Student: The target is Stage II sporulation protein AA (anti-sigma F factor antagonist) from Bacillaceae: MTFNVVDNSRERDEVIIVISGELDIFTIGEVMNKIDELTVRTCILDFSGVTFIDSSGIGFVLRKIMDWQEEGRSLTFINLQPAVHEVMEEMGAFLILEEVLK

The starting antibody Fv is: VH: QVQLKQSGPGLVQPSQSLSITCTVSGFSDMNYAFHWVRQSPGKGLEWLGVITPGGSTYYNTPFTSRLSINKDNSKSQVFFKMNSLQSNDTAIYYCARATKYEVGILEYWGQGTLVTVSA VL: DILLTQSPVILSVSPGERVSFSCRASQSVENYLHWYQQRTNGSPRLLIKYASTLESGIPSRFSGSGSGTDFTLSINSVESEDIADYYCQQTYYGTITFGAGTKLELK

Predicted complex (target, then binder):
């Protein structure tokens, strides 16, 4: 798992984290630590390179989205591959997100 | 009905290598994480490493220099190789398959392979 | 690494008694704490996931509770087939570790 940061903090108060590889208990910590370093209002996780995600990976992302919303900040993800979308749907992640992001 | 069958017990001389094959049968494909865990009287259950569904490997820090995990999806086999064995590597070695949705929770276990490193 | 401390080392009980196993983590693992049973000469068997979720096929006399650092496995009425070693495992991101185990035996 690797990630690349697109820093638009001065222009748009925004950071994009482009992630590649597998998101699970062995890899998710590096991403969570990077998100925790941010002071911007908006962060977008670009999942275009994410080939696999497990229940722990989903859980940590959803928890962080909720934490950011409670702080008045926006954390979202985009560009899910079909296999990852299927796992997230089976885990009920989209139902949780729908409730959180009203 | 998922079964993990490990190759038989081994007697290993000091400094030699250990190889174990774990064969998966039943209604399982190979799109799961497979782990190796050993058990000894001195250290109990000790996690050694994993091969993920995508083929990435992660090893417990003490073993990174001498452990190799591979798989052959077409043969439904997972391979464990550890080099430079010493007497304190005497243990029962297990392969285990994770659950479908959590790479770290070990749902099915092999029967174990007793490995004795001569003094 | 996150250290898991299981206590006591040995539990001695009579059949039908309630028993509880303790697992303490050196730092919070949230609910990423799982329980395994190992009978003599057997392989570990998954009992409980995520502190409290019973694995399919495990008898309802087993239950788990806790979060953060303090966790409990309980058997509400011990049967002779429950004589085994019991291990906790954490999967909080970064590493996987096991407790040293608690042995359940009959008086």
């Amino acid at each position: 798992m690797t990630f690349n940061v697109v820093d638009n903090s001065r222009e748009r108060d925004e950071v994009i984290i482009v992630i590649s590889g597998e998101l699970d208990i062995f890899t998710i910590g590096e991403v969570m630590n990077k998100i925790d370093e941010l002071t911007v209002r908006t962060c977008i996780l670009d999942f275009s390179g994410v080939t696999f995600i497990d229940s722990s990976g989903i859980g940590f992302v959803l928890r962080k989205i909720m934490d950011w919303q409670e702080e008045g900040r926006s954390l979202t993800f985009i560009n899910l591959q079909p296999a990852v979308h299927e796992v997230m749907e089976e885990m009920g992640a989209f139902l949780i997100l729908e409730e959180v992001l009203k | 009905q998922v079964q993990l069958k490990q190759s038989g017990p081994g007697l290993v001389q000091p400094s030699q290598s250990l190889s174990i094959t774990c064969t998966v049968s039943g209604f399982s494909d190979m799109n799961y994480a497979f782990h190796w865990v050993r058990q000894s009287p001195g250290k109990g259950l000790e996690w050694l490493g994993v091969i993920t569904p995508g083929g990435s490997t992660y090893y417990n820090t003490p073993f990174t220099s001498r452990l190799s995990i591979n798989k052959d999806n077409s043969k439904s086999q997972v391979f464990f190789k550890m080099n430079s064995l010493q007497s304190n590597d005497t243990a029962i070695y297990y392969c285990a398959r994770a659950t479908k949705y959590e790479v770290g929770i070990l749902e099915y276990w092999g029967q174990g392979t007793l490995v004795t490193v001569s003094a | 690494d996150i250290l898991l401390t299981q206590s006591p080392v040995i539990l001695s009980v009579s059949p039908g008694e309630r028993v509880s196993f303790s697992c303490r983590a050196s730092q919070s693992v949230e609910n990423y704490l799982h329980w395994y049973q190992q009978r003599t000469n057997g392989s570990p068997r998954l009992l409980i996931k995520y502190a409290s979720t019973l694995e399919s096929g495990i008898p309802s006399r087993f239950s788990g509770s806790g979060s953060g650092t303090d966790f409990t496995l309980s058997i509400n009425s011990v049967e002779s087939e429950d004589i085994a070693d019991y291990y906790c495992q954490q999967t909080y991101y970064g590493t996987i570790t096991f407790g040293a185990g608690t042995k359940l035996e009959l008086k």

Tutor: Every structure and binding outcome here is computed rather than measured.

Student: Numbering sequentially along the antibody's heavy (H:) and light (L:) chains, is H:p.Thr52Trp likely to gain or lose affinity?

Tutor: Likely to lose a great deal. H:Thr52, in CDR-H2, hydrogen-bonds to the target's Glu22, whereas the mutant has no reliable pose. Tryptophan may be too rigid and bulky to replace that polar contact.

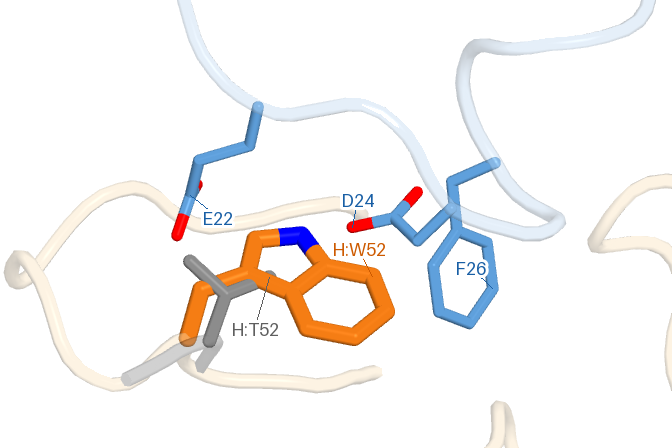
H:p.Thr52Trp is overlaid on the earlier pose, with the old side chain gray, the new one orange, and target Glu22, Asp24 and Phe26 blue. These views use one predicted model apiece and draw its polar contacts as dashes; the description keeps to bonds found in a majority of the models.

Student: Does binding go down after H:p.Tyr58Met?

Tutor: Yes, it is predicted to fall sharply. H:Tyr58 in CDR-H2 rests against target Phe26, and with methionine the docking becomes uncertain. A ring probably suits that aromatic neighbour better.

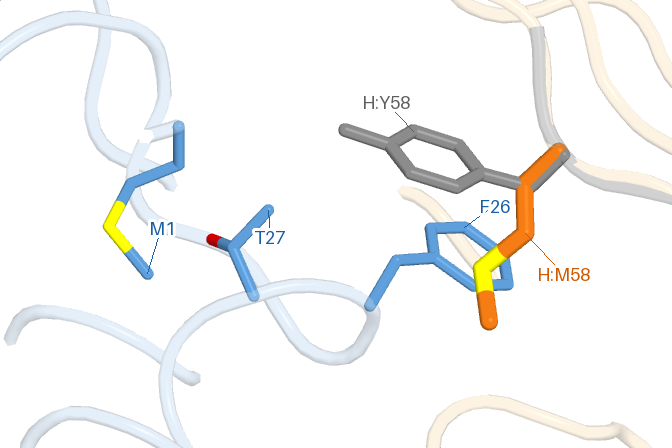
H:p.Tyr58Met is overlaid on the earlier pose beside target Phe26 and Thr27.

Student: What is your best estimate for H:p.His35Lys?

Tutor: Much weaker binding, by this estimate. H:His35 in CDR-H1 also touches target Phe26, and no convincing pose survives the change. Burying a charge beside that ring may be costly.

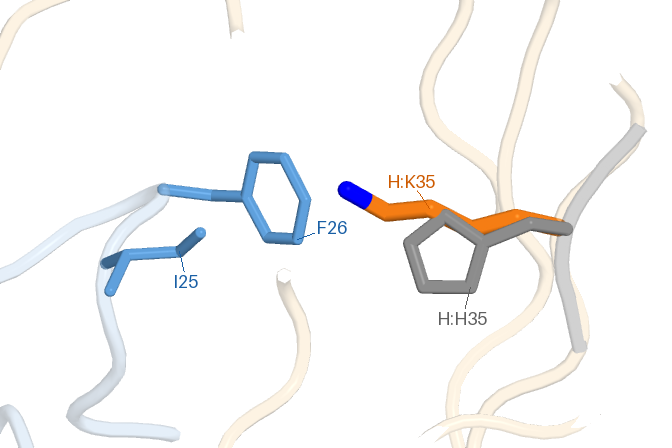
H:p.His35Lys is overlaid on the earlier pose near target Ile25 and Phe26.

Student: Should L:p.Tyr93His gain or lose affinity?

Tutor: A large loss is expected. L:Tyr93 in CDR-L3 covers target Ile25, Ile28, Gly29 and Phe60. The histidine mutant cannot be placed confidently, leaving the cause unclear.

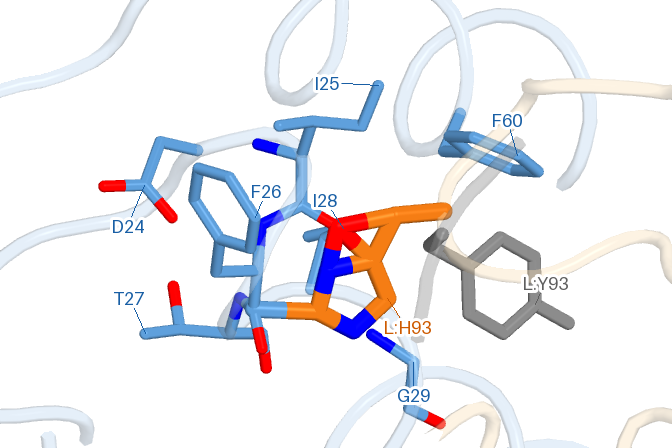
L:p.Tyr93His is shown with target Ile25, Ile28, Gly29 and Phe60.

Student: Does binding drop with L:p.Tyr93Lys?

Tutor: No, it is predicted to rise, making this the best design so far. Of tyrosine's target partners, lysine keeps only Phe60. Lysine can pair well with aromatic rings, but the contacts alone don't explain the gain.

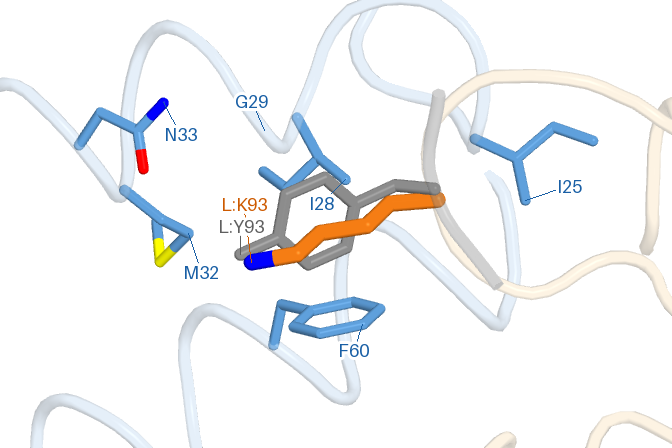
L:p.Tyr93Lys is shown with target Ile25, Ile28, Gly29 and Phe60.

Student: Building on that, does H:p.Tyr101Thr strengthen, weaken or preserve binding?

Tutor: It weakens predicted binding. H:Tyr101 in CDR-H3 bonds backbone to backbone with target Ser55, touches Met91 and hydrogen-bonds to Glu90. Threonine retains Ser55 and Met91, even adding a bond to Ser55, but seems too short to reach Glu90.

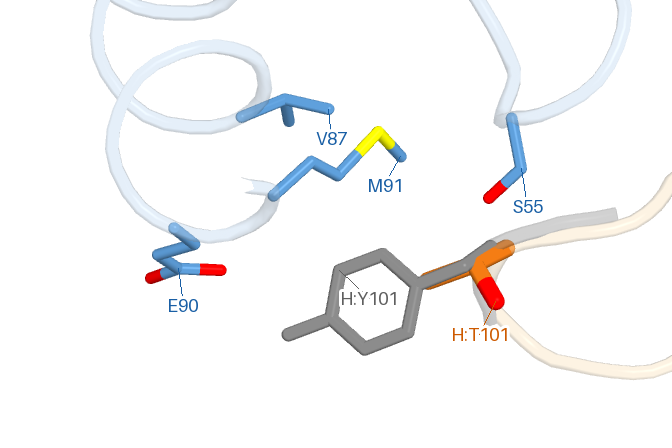
H:p.Tyr101Thr appears with target Ser55, Val87, Glu90 and Met91.

Student: Is L:p.Thr91Asn likely to gain or lose affinity?

Tutor: Likely to lose heavily. L:Thr91 in CDR-L3 only grazes target Ile25 and Ser56, yet asparagine leaves no dependable pose. Such faint contacts don't account for so large an effect.

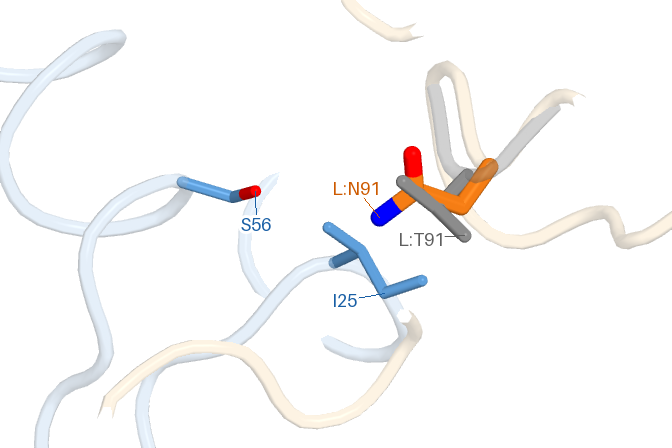
L:p.Thr91Asn appears with target Ile25 and Ser56.

Student: Does binding decline after H:p.Ser56Asp?

Tutor: Yes, steeply, in the prediction. H:Ser56 in CDR-H2 brushes target Glu22, and the mutant's placement is uncertain. Aspartate plausibly repels that glutamate, since both are negatively charged.

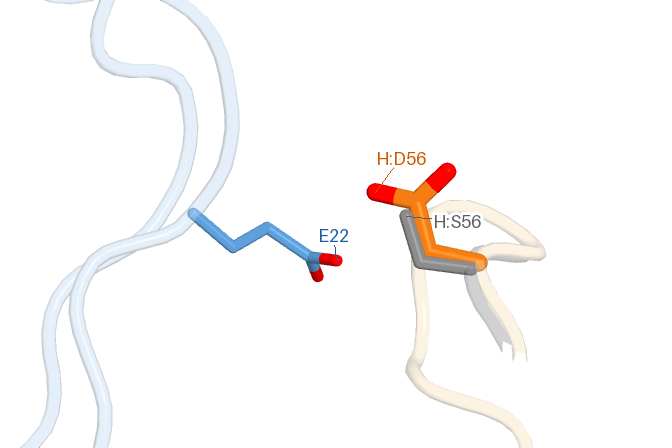
H:p.Ser56Asp is overlaid on the earlier pose beside target Glu22.

Student: What is your estimate for H:p.Thr52Arg?

Tutor: Stronger binding, by this estimate, so it joins L:Lys93. Threonine's hydrogen bond to target Glu22 gives way to packing against Glu22 and a salt bridge with Asp24. H:Gly54 loses its backbone bond to Glu22, while L:Thr91 settles against target Ile25. Unlike tryptophan, arginine is flexible and positive, which probably suits this acidic loop.

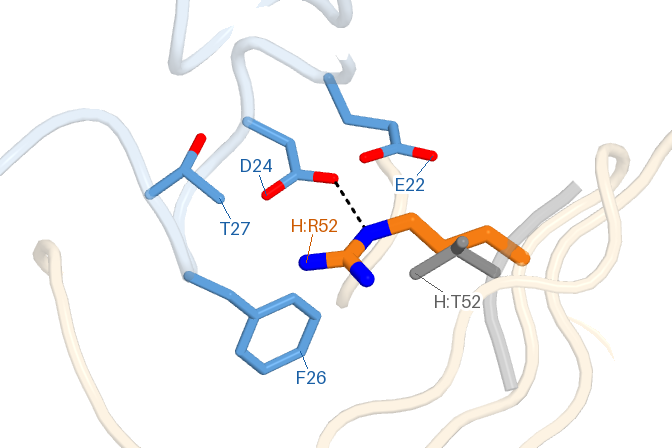
H:p.Thr52Arg is shown with target Glu22, Asp24, Phe26 and Thr27.

Student: Would L:p.Tyr92Gln gain or lose affinity?

Tutor: It is predicted to lose affinity. Either residue at this CDR-L3 position touches target Phe60, though tyrosine's ring presumably fits it better. L:Lys93 also loses a contact with target Gly29, while L:Tyr50 gains a hydrogen bond to target Ser55.

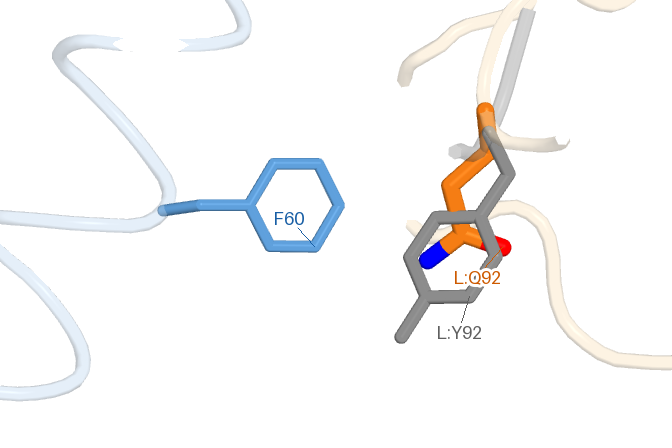
L:p.Tyr92Gln is shown beside target Phe60.

Student: Does binding go down with L:p.Gly94Phe?

Tutor: Yes, modelled binding falls greatly. L:Gly94 in CDR-L3 makes a backbone-to-backbone hydrogen bond with target Ile25, which phenylalanine trades for contact with Phe26. Despite new polar contacts elsewhere, H:Val103 leaves target Ile25, and L:Lys93 leaves Gly29 and Phe60. Glycine may allow a loop shape that a side chain disrupts.

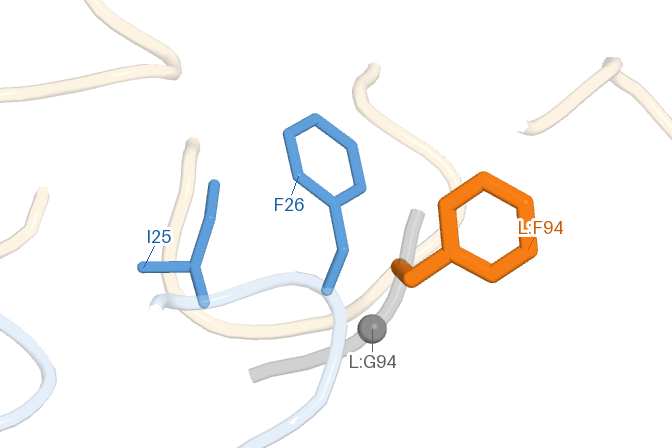
L:p.Gly94Phe appears with target Ile25 and Phe26.

Student: Does H:p.Tyr58His strengthen, weaken or preserve binding?

Tutor: It strengthens predicted binding and is carried forward. Histidine lies against target Phe26 as tyrosine does, and H:Arg52 now reaches target Phe52, though L:Lys93 loses Gly29. Given the methionine result, a ring seems useful, and a smaller one may leave the arginine more room.

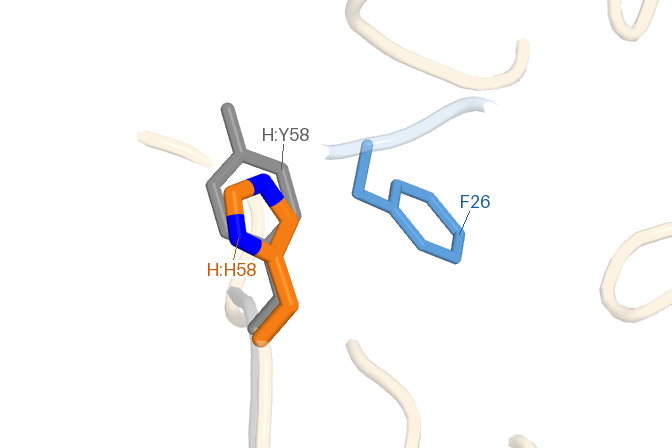
H:p.Tyr58His is shown beside target Phe26.

Student: Is affinity likely to rise or fall with L:p.Tyr92Lys?

Tutor: Likely to fall a long way. Tyrosine's contact with target Phe60 disappears, and lysine finds no stable partner. New hydrogen bonds from H:Tyr101 and L:Tyr50 to target Ser55 apparently cannot compensate.

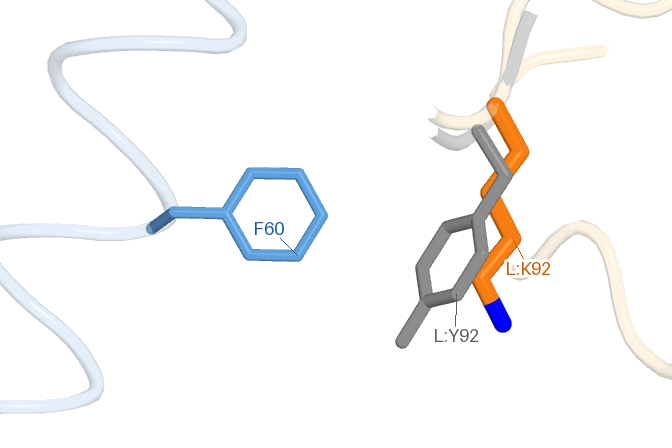
L:p.Tyr92Lys is shown beside target Phe60.

Student: Does binding decrease after L:p.Gly94Val?

Tutor: Yes, a large drop is predicted. Like phenylalanine, valine touches target Phe26 but forfeits the backbone bond to Ile25. H:Arg52 and H:Pro53 also part from target Phe52, and H:Val103 from Ile25. Even this smaller side chain seems to shift the fit.

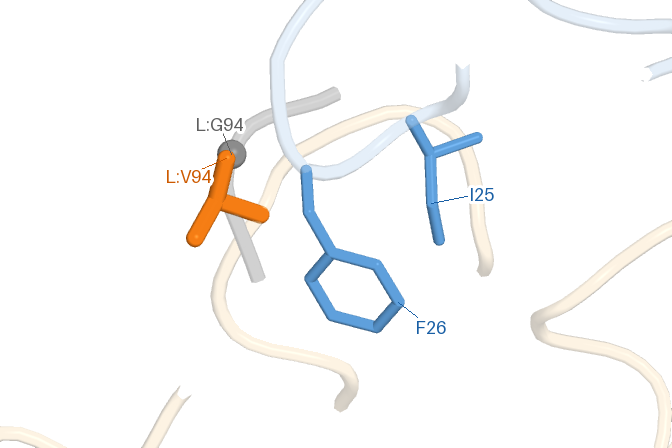
L:p.Gly94Val appears with target Ile25 and Phe26.

Student: What would you estimate for H:p.Glu102Ala?

Tutor: Stronger computed binding, giving a new best design so far. H:Glu102 in CDR-H3 hydrogen-bonds to target Ser56 but sits near the negative Asp54. Alanine merely skims Asp54 and Ser55, while H:Tyr101 and L:Tyr50 gain hydrogen bonds to Ser55. Those bonds and relief from repulsion probably outweigh the loss.

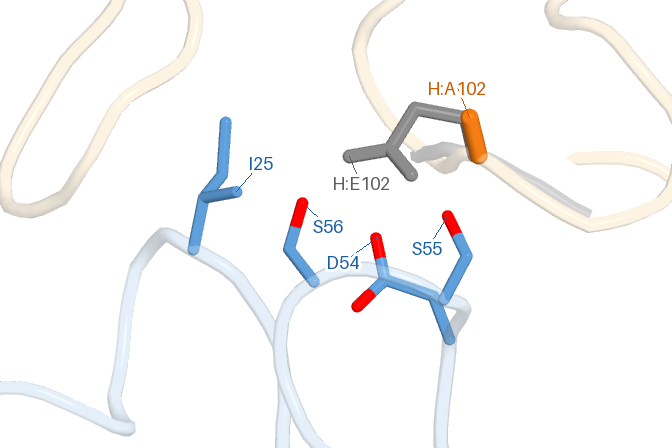
H:p.Glu102Ala is shown with target Ile25, Asp54, Ser55 and Ser56.

Student: Is H:p.Val103Thr likely to gain or lose affinity?

Tutor: Likely neither; predicted affinity holds, so valine stays. H:Val103 in CDR-H3 nestles among target Asp24, Ile25, Phe26, Phe52 and Asp54, with a backbone bond to Asp54. Threonine keeps only the Asp54 contacts and adds a hydrogen bond there, while L:Tyr32 gains one to target Arg63. The polar gains may offset the lost packing.

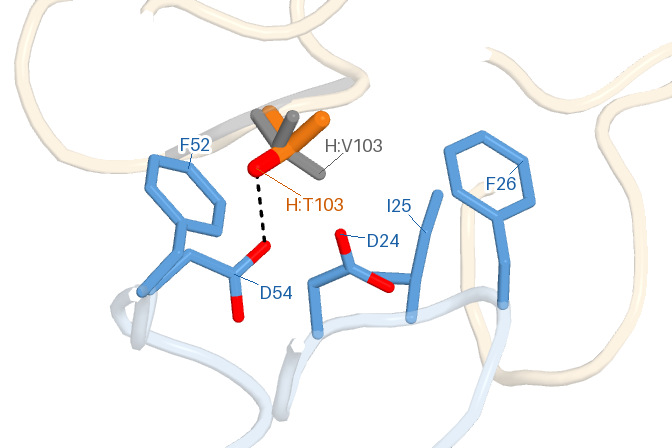
H:p.Val103Thr appears with target Asp24, Ile25, Phe26, Phe52 and Asp54.

Student: Does binding go down after L:p.Tyr32Glu?

Tutor: Yes, it is expected to. L:Tyr32 in CDR-L1 leans on target Ser56 and Phe60. Glutamate still touches Phe60 and hydrogen-bonds to Ser56, and L:Tyr50 gains contacts nearby, but H:Arg52 and H:Pro53 lose target Phe52. The added bonds may come at the price of a poorer overall fit.

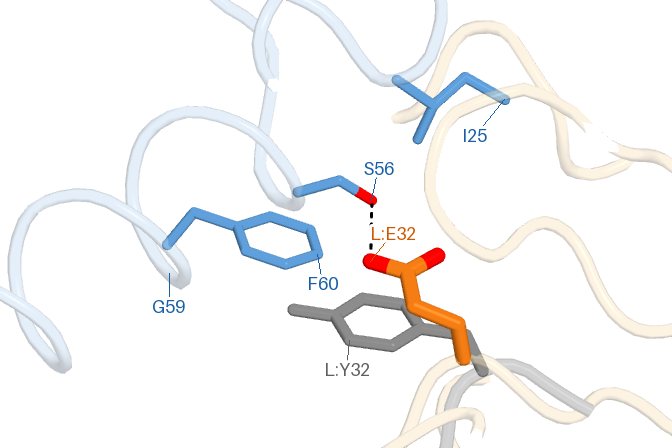
L:p.Tyr32Glu is shown with target Ile25, Ser56, Gly59 and Phe60.

Student: Which design is best overall?

Tutor: H:p.Thr52Arg + H:p.Tyr58His + H:p.Glu102Ala + L:p.Tyr93Lys, which has a confidently modelled interface and is predicted to bind far better than the start: VH: QVQLKQSGPGLVQPSQSLSITCTVSGFSDMNYAFHWVRQSPGKGLEWLGVIRPGGSTHYNTPFTSRLSINKDNSKSQVFFKMNSLQSNDTAIYYCARATKYAVGILEYWGQGTLVTVSA VL: DILLTQSPVILSVSPGERVSFSCRASQSVENYLHWYQQRTNGSPRLLIKYASTLESGIPSRFSGSGSGTDFTLSINSVESEDIADYYCQQTYKGTITFGAGTKLELK

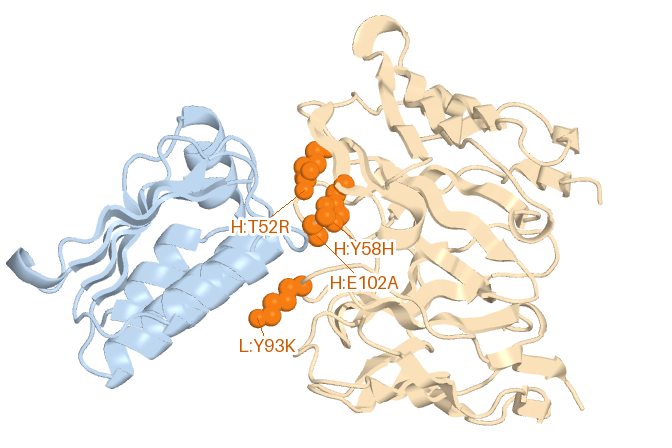
The final complex shows the target in pale blue and the binder in pale orange, with side chains that differ from the start as orange spheres.

Student: What does this target want from a binder?

Tutor: Near the target's acidic Glu22, Asp24 and Asp54, the predictions favor positive H:Arg52 and small, neutral H:Ala102. Around its Ile25 and Phe26, they favor the compact ring of H:His58, the backbone bond of L:Gly94, and H:Val103, where threonine serves about as well. Its Phe60 is best met by aromatic L:Tyr32 and L:Tyr92 alongside L:Lys93, and its Glu90 by the long reach of H:Tyr101.

They argue against acidic side chains at H:56, H:102 and L:32, tryptophan at H:52, and giving up the rings at H:58 and L:92. They also disfavor lysine at H:35, asparagine at L:91, histidine at L:93 and added bulk at L:94.